# Side-chain replacements in a nanobody against a Bacteroidales helix-turn-helix protein

Target, a helix-turn-helix domain-containing protein from Bacteroidales: MITIETLVEQGANVKLEITPSDLKMFAESIVQRTILAQQEEQKAVMQREAEEVYLNTKQVRELLDVCEGTLNLWAKRGYLVPVKVGNKNMYAKSDVRRVQTGGKSESVTSYCKRKNG

Starting nanobody, numbered sequentially along the chain: QVQLQESGGGLVQAGGSLRLSCAASGRTDSIETMGWFRQAPGKEREFVAAVELEDGTTYNADSVKGRFTISRDNAKNTVSLQMNSLKPEDTAVYYCAAREASRKYYVRYRYWGQGTQVTVSS

Predicted structure:
Amino acid sequence: MITIETLVEQGANVKLEITPSDLKMFAESIVQRTILAQQEEQKAVMQREAEEVYLNTKQVRELLDVCEGTLNLWAKRGYLVPVKVGNKNMYAKSDVRRVQTGGKSESVTSYCKRKNG
Amino acid sequence: QVQLQESGGGLVQAGGSLRLSCAASGRTDSIETMGWFRQAPGKEREFVAAVELEDGTTYNADSVKGRFTISRDNAKNTVSLQMNSLKPEDTAVYYCAAREASRKYYVRYRYWGQGTQVTVSS
């Protein structure tokens, strides 16, 4: 079957006689392709979420060199939010890596020192 | 805080059916999506199915499409997974998970149950 895209790529100079039924079929095909692509993207995103690696609070404190107070503040502010697995806090490795490689401010990092002073 | 409790796991013969349930309790008004994930021994955790609680839109992994059906009961904050035509490769621990309405990490499932074992024998 020759598609409109194929005709355009070939540089064809043709007139197309189309019926309202032809337009309906074309519109439905575009909608269906869009729906399928969206479904595949959503499933891929959910599978990537399933494959996430988690760290416990001790591992995160050691890796980021921060105190528990900082982690509590970051969770409250939405900067690094843990996941609940049963009653335990766990942290996505990807979230920890993002904090480790960028984004945090000195004021957030130094909060514990000022509170203890 | 949201707590998730799975039920319905067990041992079933290949070709059989099983229905899992997951009840959410606590501050459930912020939950946007609930779903099921599974992990077989020695394998990565994988997505199975999810449902959006507002409009009922469902998603299924290709490996279970046509065999598993996820459904919701918003009045009871419960989702169920009907598993038909079970195969030995469906053997895994099944986890219920819930996602809040997103602010920064909209795909992050914040709450997980402890899991329920499903074993399919040949």
């Amino acid at each position: 079957m020759i598609t409109i895209e194929t005709l355009v790529e070939q540089g064809a100079n043709v007139k197309l006689e189309i019926t309202p039924s032809d337009l309906k079929m074309f519109a439905e095909s575009i909608v269906q392709r869009t729906i399928l692509a969206q479904q595949e993207e959503q499933k891929a995103v959910m599978q990537r979420e399933a494959e996430e690696v988690y760290l416990n609070t001790k591992q995160v404190r050691e890796l980021l060199d921060v105190c528990e107070g900082t982690l509590n503040l970051w969770a409250k502010r939405g900067y690094l939010v843990p996941v609940k697995v049963g009653n335990k806090n766990m942290y996505a490795k990807s979230d920890v890596r993002r904090v480790q490689t960028g984004g945090k401010s000195e004021s957030v990092t130094s909060y514990c020192k000022r509170k203890n002073g | 805080q949201v707590q998730l409790q799975e039920s319905g796991g067990g041992l079933v013969q290949a070709g059989g059916s099983l229905r899992l349930s997951c009840a959410a309790s606590g501050r459930t008004d912020s939950i946007e999506t609930m779903g099921w994930f599974r992990q077989a021994p020695g394998k990565e955790r994988e997505f199975v199915a999810a449902v959006e609680l507002e409009d009922g839109t469902t998603y299924n992994a290709d490996s279970v499409k046509g065999r598993f059906t996820i459904s919701r009961d918003n009045a009871k904050n419960t989702v169920s997974l009907q598993m038909n035509s079970l195969k030995p490769e469906d053997t895994a621990v099944y986890y219920c998970a819930a996602r809040e309405a997103s602010r920064k990490y909209y795909v992050r499932y914040r709450y997980w149950g402890q899991g329920t074992q499903v074993t399919v024998s040949s």

All structures and binding effects here were computed, and only experiments could confirm them.

## 1. K104->Y and Y106->P

The first variant changed two CDR3 residues, K104->Y and Y106->P, neither of which had steady contact with the target. The pair was predicted to improve binding and became the running best.

Y104 now rested against target G78 and V81, and P106 against target D95. A tyrosine ring offers a broad surface to small nonpolar residues, and proline restricts a loop's movement. Either could have helped, since they were only tested together.

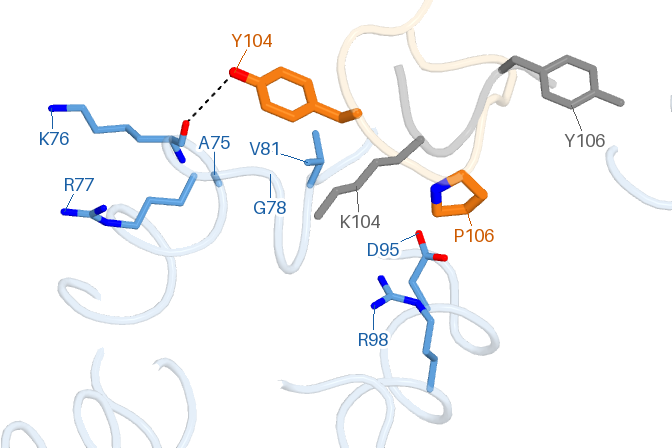
K104->Y and Y106->P near target G78, V81 and D95, with old side chains gray, new ones orange and target residues blue. These views use one predicted model apiece and draw its polar contacts as dashes; the description keeps to bonds found in a majority of the models.

## 2. R108->F and Y109->D

Next came R108->F and Y109->D, also in CDR3. R108 had formed salt bridges with target E52 and D95, hydrogen-bonded to S94 and leaned on V83. Y109 had packed against target E49.

This variant was expected to be a much weaker binder, and it had no reliable placement on the target. Phenylalanine cannot form salt bridges, and aspartate would bring a negative charge up to E49, so both replacements probably suited this acidic patch poorly.

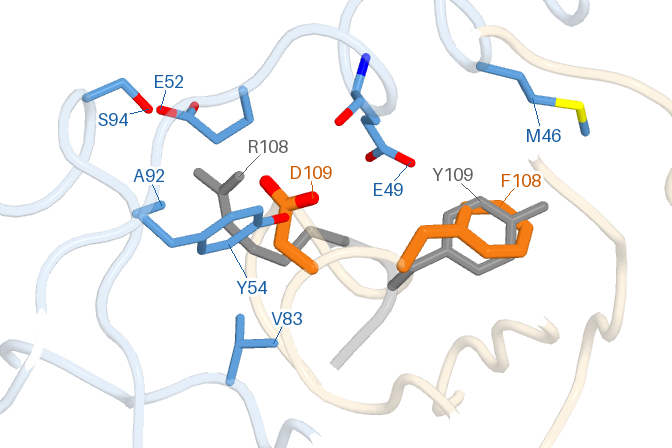
R108->F and Y109->D overlaid on the earlier pose, with target E49, E52, V83 and S94.

## 3. R99->F and Y109->Q

R99->F and Y109->Q replaced two CDR3 residues that shared a partner, target E49. The arginine had paired with its charge while the tyrosine lay against it.

The replacements were predicted to impair binding severely, leaving the bound arrangement uncertain. Losing a counter-charge and some nonpolar cover around the same glutamate was a plausible cause.

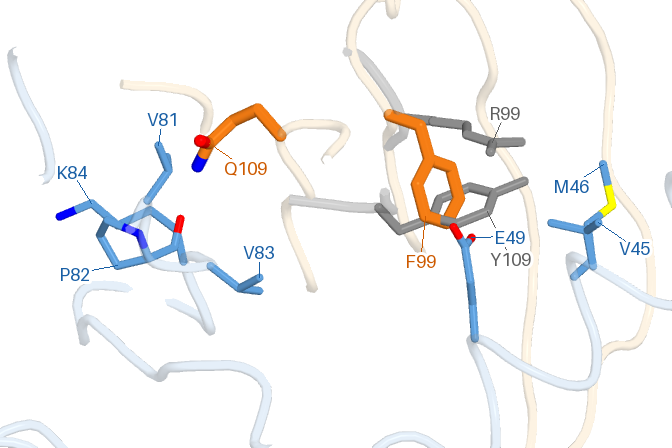
R99->F and Y109->Q overlaid on the earlier pose, with target V45, M46 and E49.

## 4. Y109->R and Y111->E

Two CDR3 tyrosines were exchanged for charged residues, Y109->R and Y111->E. They had packed against target E49 and K84, respectively.

A far weaker binder was expected, and no dependable complex emerged. On paper, each new charge complemented its neighbor on the target. Charged groups are costly to pull out of water, however, and may not have repaid the lost packing.

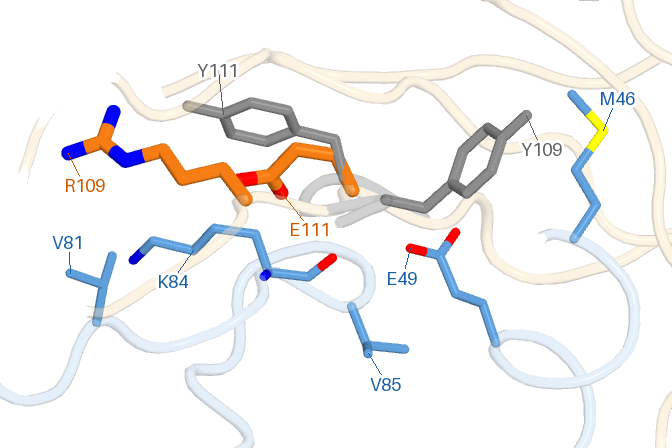
Y109->R and Y111->E overlaid on the earlier pose, with target M46, E49 and K84.

## 5. Y109->L and Y111->R

The same tyrosines, lying on target E49 and K84, underwent Y109->L and Y111->R. This combination was predicted to impair binding heavily.

The new contacts could not be read with confidence. Leucine kept position 109 nonpolar, though with a shorter, branched shape, while R111 would have put a positive charge beside target K84. Repulsion there was one possible explanation.

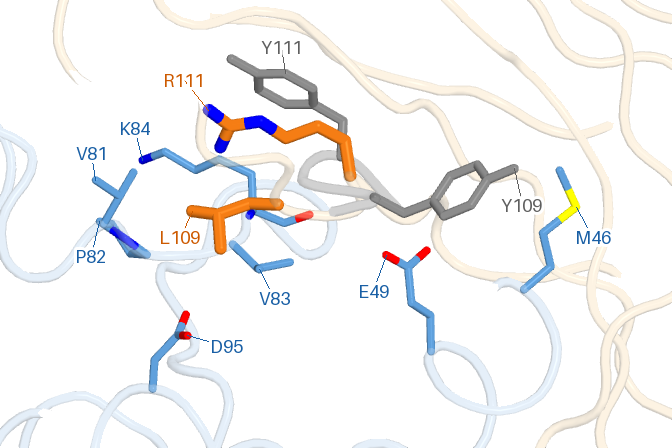
Y109->L and Y111->R overlaid on the earlier pose, with target M46, E49 and K84.

## 6. R110->M and Y111->R

Here R110->M accompanied Y111->R. CDR3 residue R110 had packed on target V81, hydrogen-bonded to its backbone and shared a main-chain hydrogen bond with K84, the residue Y111 lay against.

The variant was expected to be a much weaker binder and lacked a well-defined position. Methionine can keep main-chain bonds but has none of arginine's side-chain donors. That loss, or the positive charge again placed near target K84, may have unsettled this stretch.

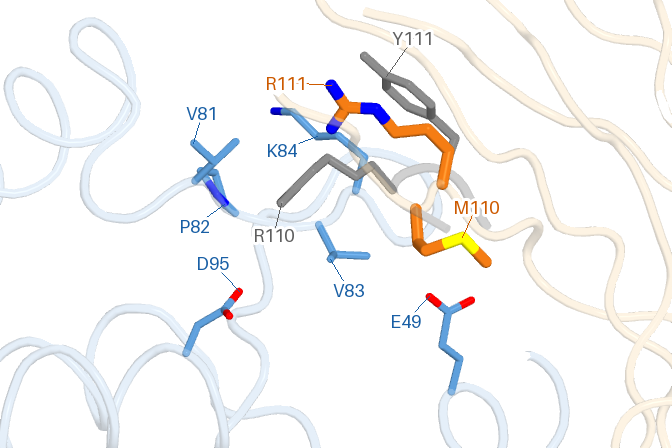
R110->M and Y111->R overlaid on the earlier pose, with target V81, P82, V83 and K84.

## 7. Y59->R and Y105->T

Y59->R changed a CDR2 residue that lay across Q39, Q42 and M46 on a target helix. Its companion, Y105->T, changed a CDR3 residue that only grazed target G78.

Together they were predicted to impair binding greatly, with no trustworthy complex to inspect. Y59 had more contact to lose, and a flexible, charged arginine would probably cover the helix less well than a flat ring. A role for Y105->T could not be excluded.

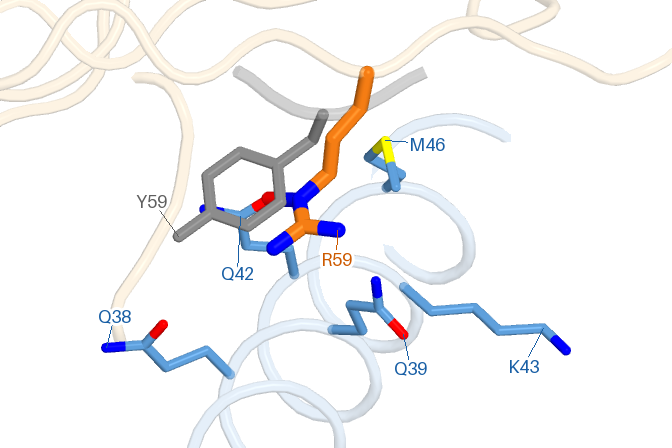
Y59->R with target Q39, Q42, K43 and M46.

## 8. R108->H and R110->L

Two CDR3 arginines changed through R108->H and R110->L. R108 had engaged target E52, D95, S94 and V83, and R110 had held the strand region at V81 and K84.

The result was expected to be a far weaker binder, and its placement was unclear. Histidine is shorter than arginine and mostly neutral, so it was unlikely to bridge both acids. Leucine's side chain could offer packing but no hydrogen bond.

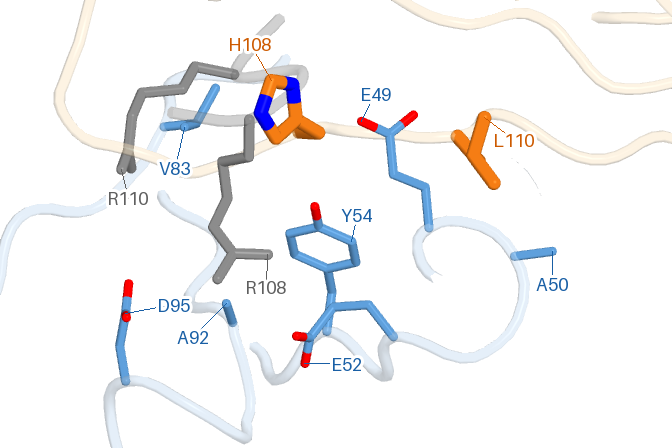
R108->H and R110->L with target E49, E52, V83 and D95.

## 9. R99->T and R108->N

R99->T and R108->N put small polar residues in place of the arginines that had formed salt bridges with target E49 (R99) and with E52 and D95 (R108).

A large impairment of binding was predicted, without a credible bound structure. Both new residues can hydrogen-bond, but they lack the reach and charge that these acids probably called for.

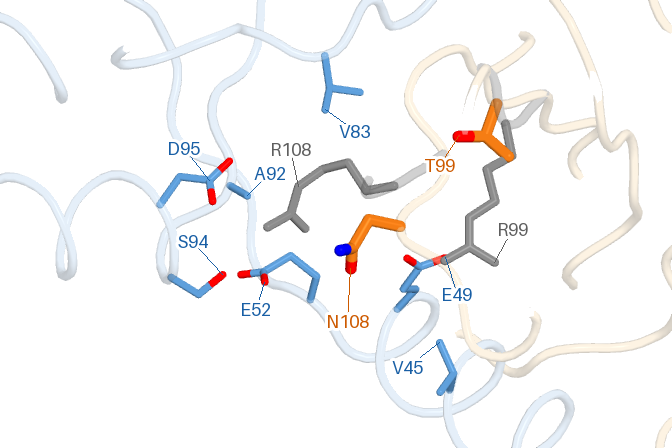
R99->T and R108->N overlaid on the earlier pose, with target E49, E52, S94 and D95.

## 10. Y59->Q and Y104->W

This variant combined Y59->Q in CDR2 with Y104->W in CDR3. Y59 had covered target Q39, Q42 and M46, and Y104 had rested on G78 and V81.

It was expected to be a much weaker binder, with its orientation unresolved. Glutamine may have given the helix too little packing surface, or tryptophan may have been too bulky beside target G78.

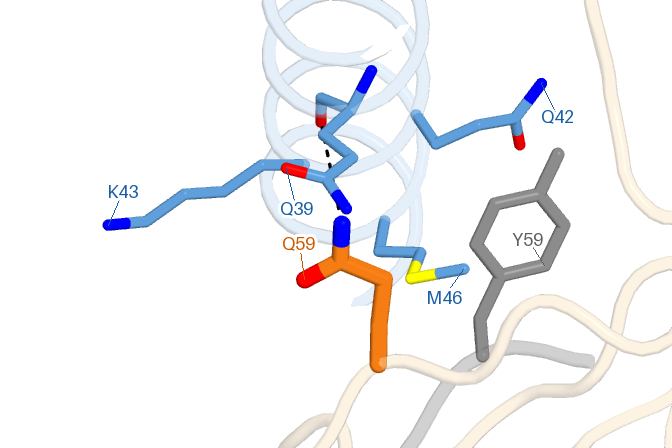
Y59->Q with target Q39, Q42, K43 and M46.

## 11. R99->N and R110->E

R99->N replaced the salt-bridge partner of target E49, and R110->E replaced the arginine touching target V81 and K84. The two were predicted to impair binding sharply.

No convincing complex was obtained. Glutamate cannot donate a side-chain hydrogen bond to a backbone carbonyl as arginine can. The pair also made CDR3 considerably more negative, a likely handicap near target E49 and D95.

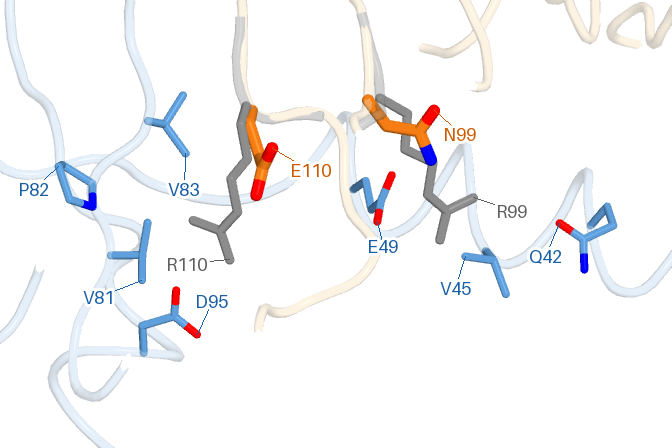
R99->N and R110->E overlaid on the earlier pose, with target E49, V81 and D95.

## 12. Y109->E and Y111->H

Y109->E and Y111->H returned to the tyrosines lying against target E49 and K84. The variant was expected to be a far weaker binder and did not settle into a reliable position.

E109 would have faced another glutamate, inviting repulsion. Histidine kept a ring at 111, but a smaller and more polar one that may have covered the lysine less well.

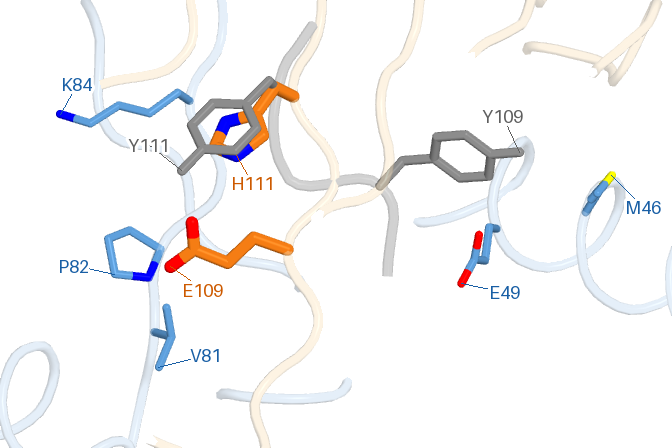
Y109->E and Y111->H overlaid on the earlier pose, with target M46, E49 and K84.

## 13. R99->N and Y111->W

R99->N was next paired with Y111->W. The original residues had supplied a salt bridge to target E49 and packing against target K84.

These replacements were predicted to impair binding markedly, and the interface could not be defined. Because R99->N removed a salt bridge at the same time, the result did not establish whether a larger ring could fit at 111.

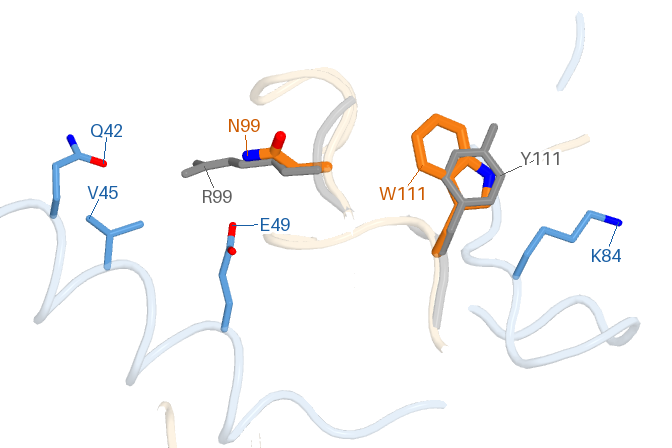
R99->N and Y111->W overlaid on the earlier pose, with target E49 and K84.

## 14. Y109->N and R110->Y

Y109->N and R110->Y changed adjacent residues that had contacted target E49 on the helix and V81 and K84 around the strand.

A much weaker binder was expected, with no secure placement. Asparagine offers little nonpolar surface at 109, and a stiff tyrosine at 110 may have been unable to follow arginine's path to the target backbone.

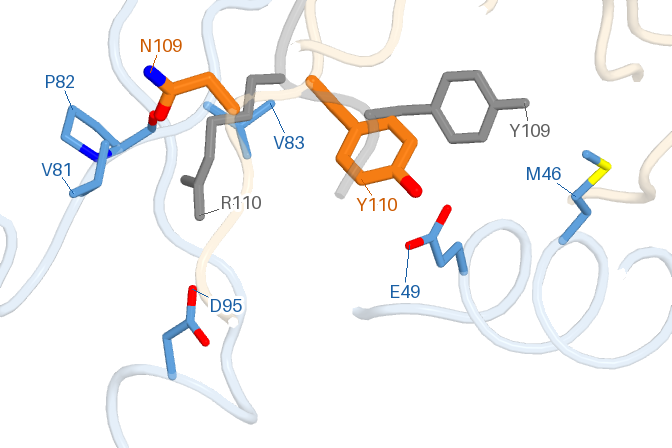
Y109->N and R110->Y overlaid on the earlier pose, with target M46, E49 and V81.

## 15. Y104->M and Y109->H

Y104->M replaced the ring on target G78 and V81, while Y109->H replaced the one on target E49. The pair was predicted to impair binding substantially.

The bound geometry was too uncertain to interpret. Neither replacement introduced an obvious charge conflict, and the earlier contacts gave no clear explanation for so large an effect.

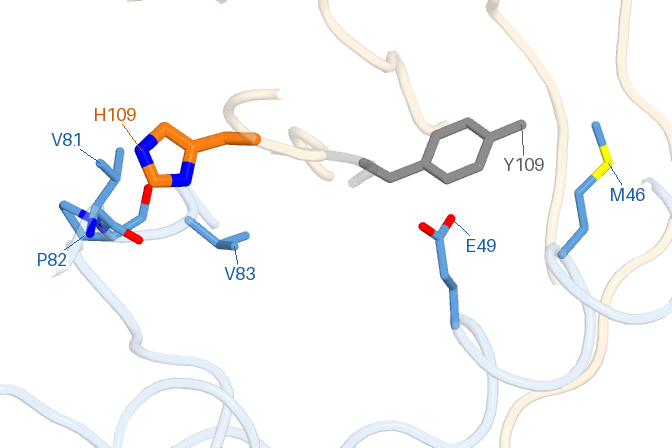
Y109->H overlaid on the earlier pose, with target M46, E49 and V81.

## 16. T33->N and D55->G

T33->N in CDR1 and D55->G in CDR2 changed residues with no consistent target contact. This variant was expected to be a stronger binder and took over as the running best.

N33 just brushed target M46, and G55 still made no steady contact. Elsewhere, binder F37 gained packing on target E49, binder R45 a hydrogen bond to the E49 backbone, and R108 packing on target A92. Binder E44 was no longer close to the like-charged target E51, while R45 lost its packing on target A50 and F47 its backbone hydrogen bond to target Q47.

The direct contacts hardly explained the gain. A small shift in seating, or one less negative charge facing an acidic surface, may have contributed.

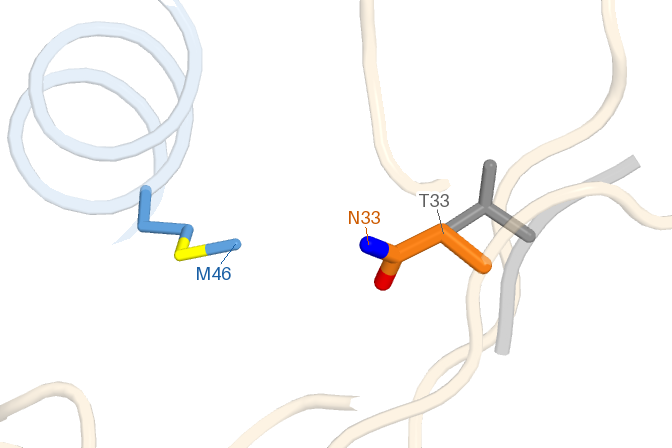
T33->N with target M46.

## 17. A50->K and R110->I

A50->K changed a small CDR2 residue that had touched target M46. It came with R110->I, at the position contacting target V81 and K84.

Binding was predicted to be severely impaired, and no reliable complex was found. A long, charged lysine may have crowded the methionine, while isoleucine could not reproduce arginine's side-chain hydrogen bonding.

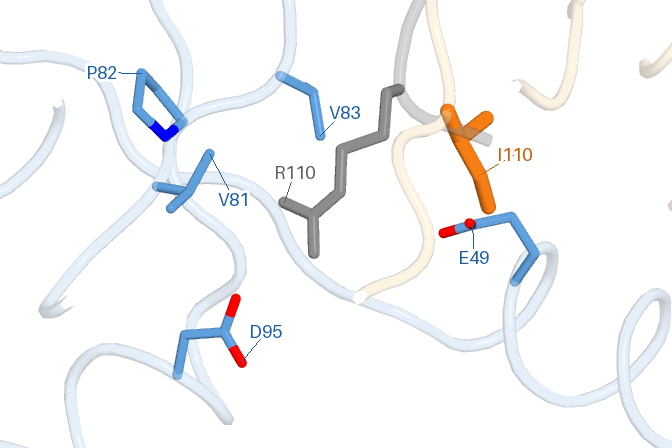
R110->I overlaid on the earlier pose, with target V81, P82 and V83.

## 18. Y59->S and R108->Q

Y59->S and R108->Q affected separate patches. Y59 had lain on target Q42, K43 and M46, while R108 had formed salt bridges with E52 and D95, hydrogen-bonded to S94 and packed on A92.

The variant was expected to be a far weaker binder, its position on the target left in doubt. Serine is too small to cover the same stretch of helix and glutamine is uncharged, so both patches probably suffered.

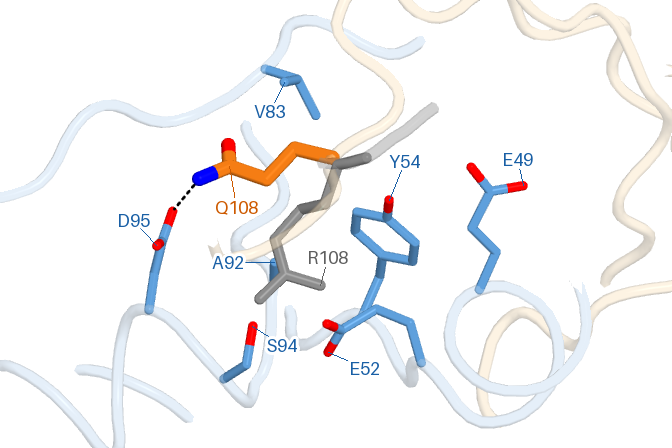
R108->Q with target E52, A92, S94 and D95.

## 19. V107->R and Y109->M

V107->R and Y109->M both fell in CDR3. V107 had packed against target V45, and Y109 against M46 and E49, with a backbone hydrogen bond to E49. The pair was predicted to improve binding and became the running best.

R107 kept the V45 contact and added a salt bridge to target E41, although it also approached the positive target R48. M109 preserved all the tyrosine's contacts, so a ring was not required there. Binder F37 gained packing on target M46 as binder A50 lost it. Binder R45 regained target A50 but lost Y54 and the E49 backbone bond, and binder E44 again sat near target E51.

The new salt bridge with packing intact was a plausible reason for the gain, though neither replacement was tested alone.

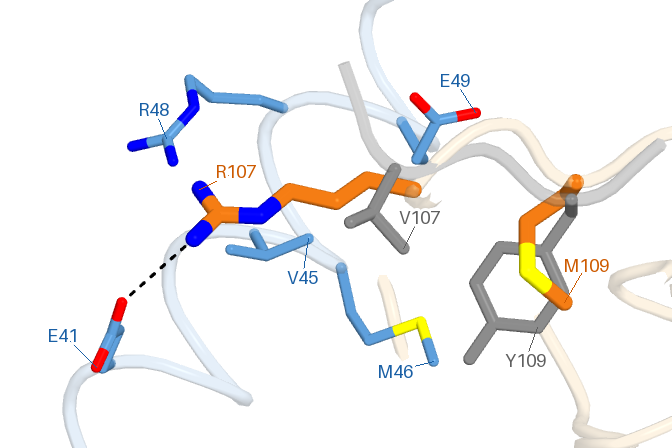
V107->R and Y109->M with target E41, V45, M46, R48 and E49.

## The resulting design

Variant 19 was the best overall, carrying T33->N, D55->G, K104->Y, Y106->P, V107->R and Y109->M. It was expected to be a much stronger binder than the starting nanobody, with moderate confidence in the modelled interface.

Final sequence: QVQLQESGGGLVQAGGSLRLSCAASGRTDSIENMGWFRQAPGKEREFVAAVELEGGTTYNADSVKGRFTISRDNAKNTVSLQMNSLKPEDTAVYYCAAREASRYYPRRMRYWGQGTQVTVSS

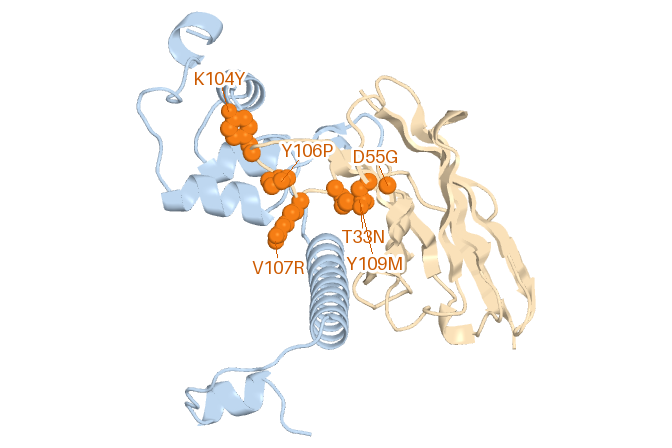
The whole final complex, with the target pale blue, the binder pale orange and side chains that differ from the start as orange spheres.

## What this target wants from a binder

The predictions favored long, positive side chains facing the target's acids. In the final design, R108 engaged E49, E52 and D95, and R107 reached E41. R110 lay on target V81 and hydrogen-bonded to the neighboring backbone. Every variant that replaced R108, R110 or R99, an earlier partner of target E49, was predicted to impair binding greatly, though each carried a second replacement.

They also favored broad or nonpolar packing surfaces: Y59, F37 and F47 on the target helix, methionine or tyrosine at 109 against M46 and E49, Y104 on G78, Y105 on V81 and D95, and Y111 on K84. Main-chain hydrogen bonds from R110 and W112 to target K84 and G86 held the strand edge, and binder D62 paired with target K43.

The predictions argued against removing those arginines, putting acids at 109 or 110, placing either charge at 111, or giving up the ring at 59. The favored variants changed positions with little contact, or kept the existing packing while adding an interaction.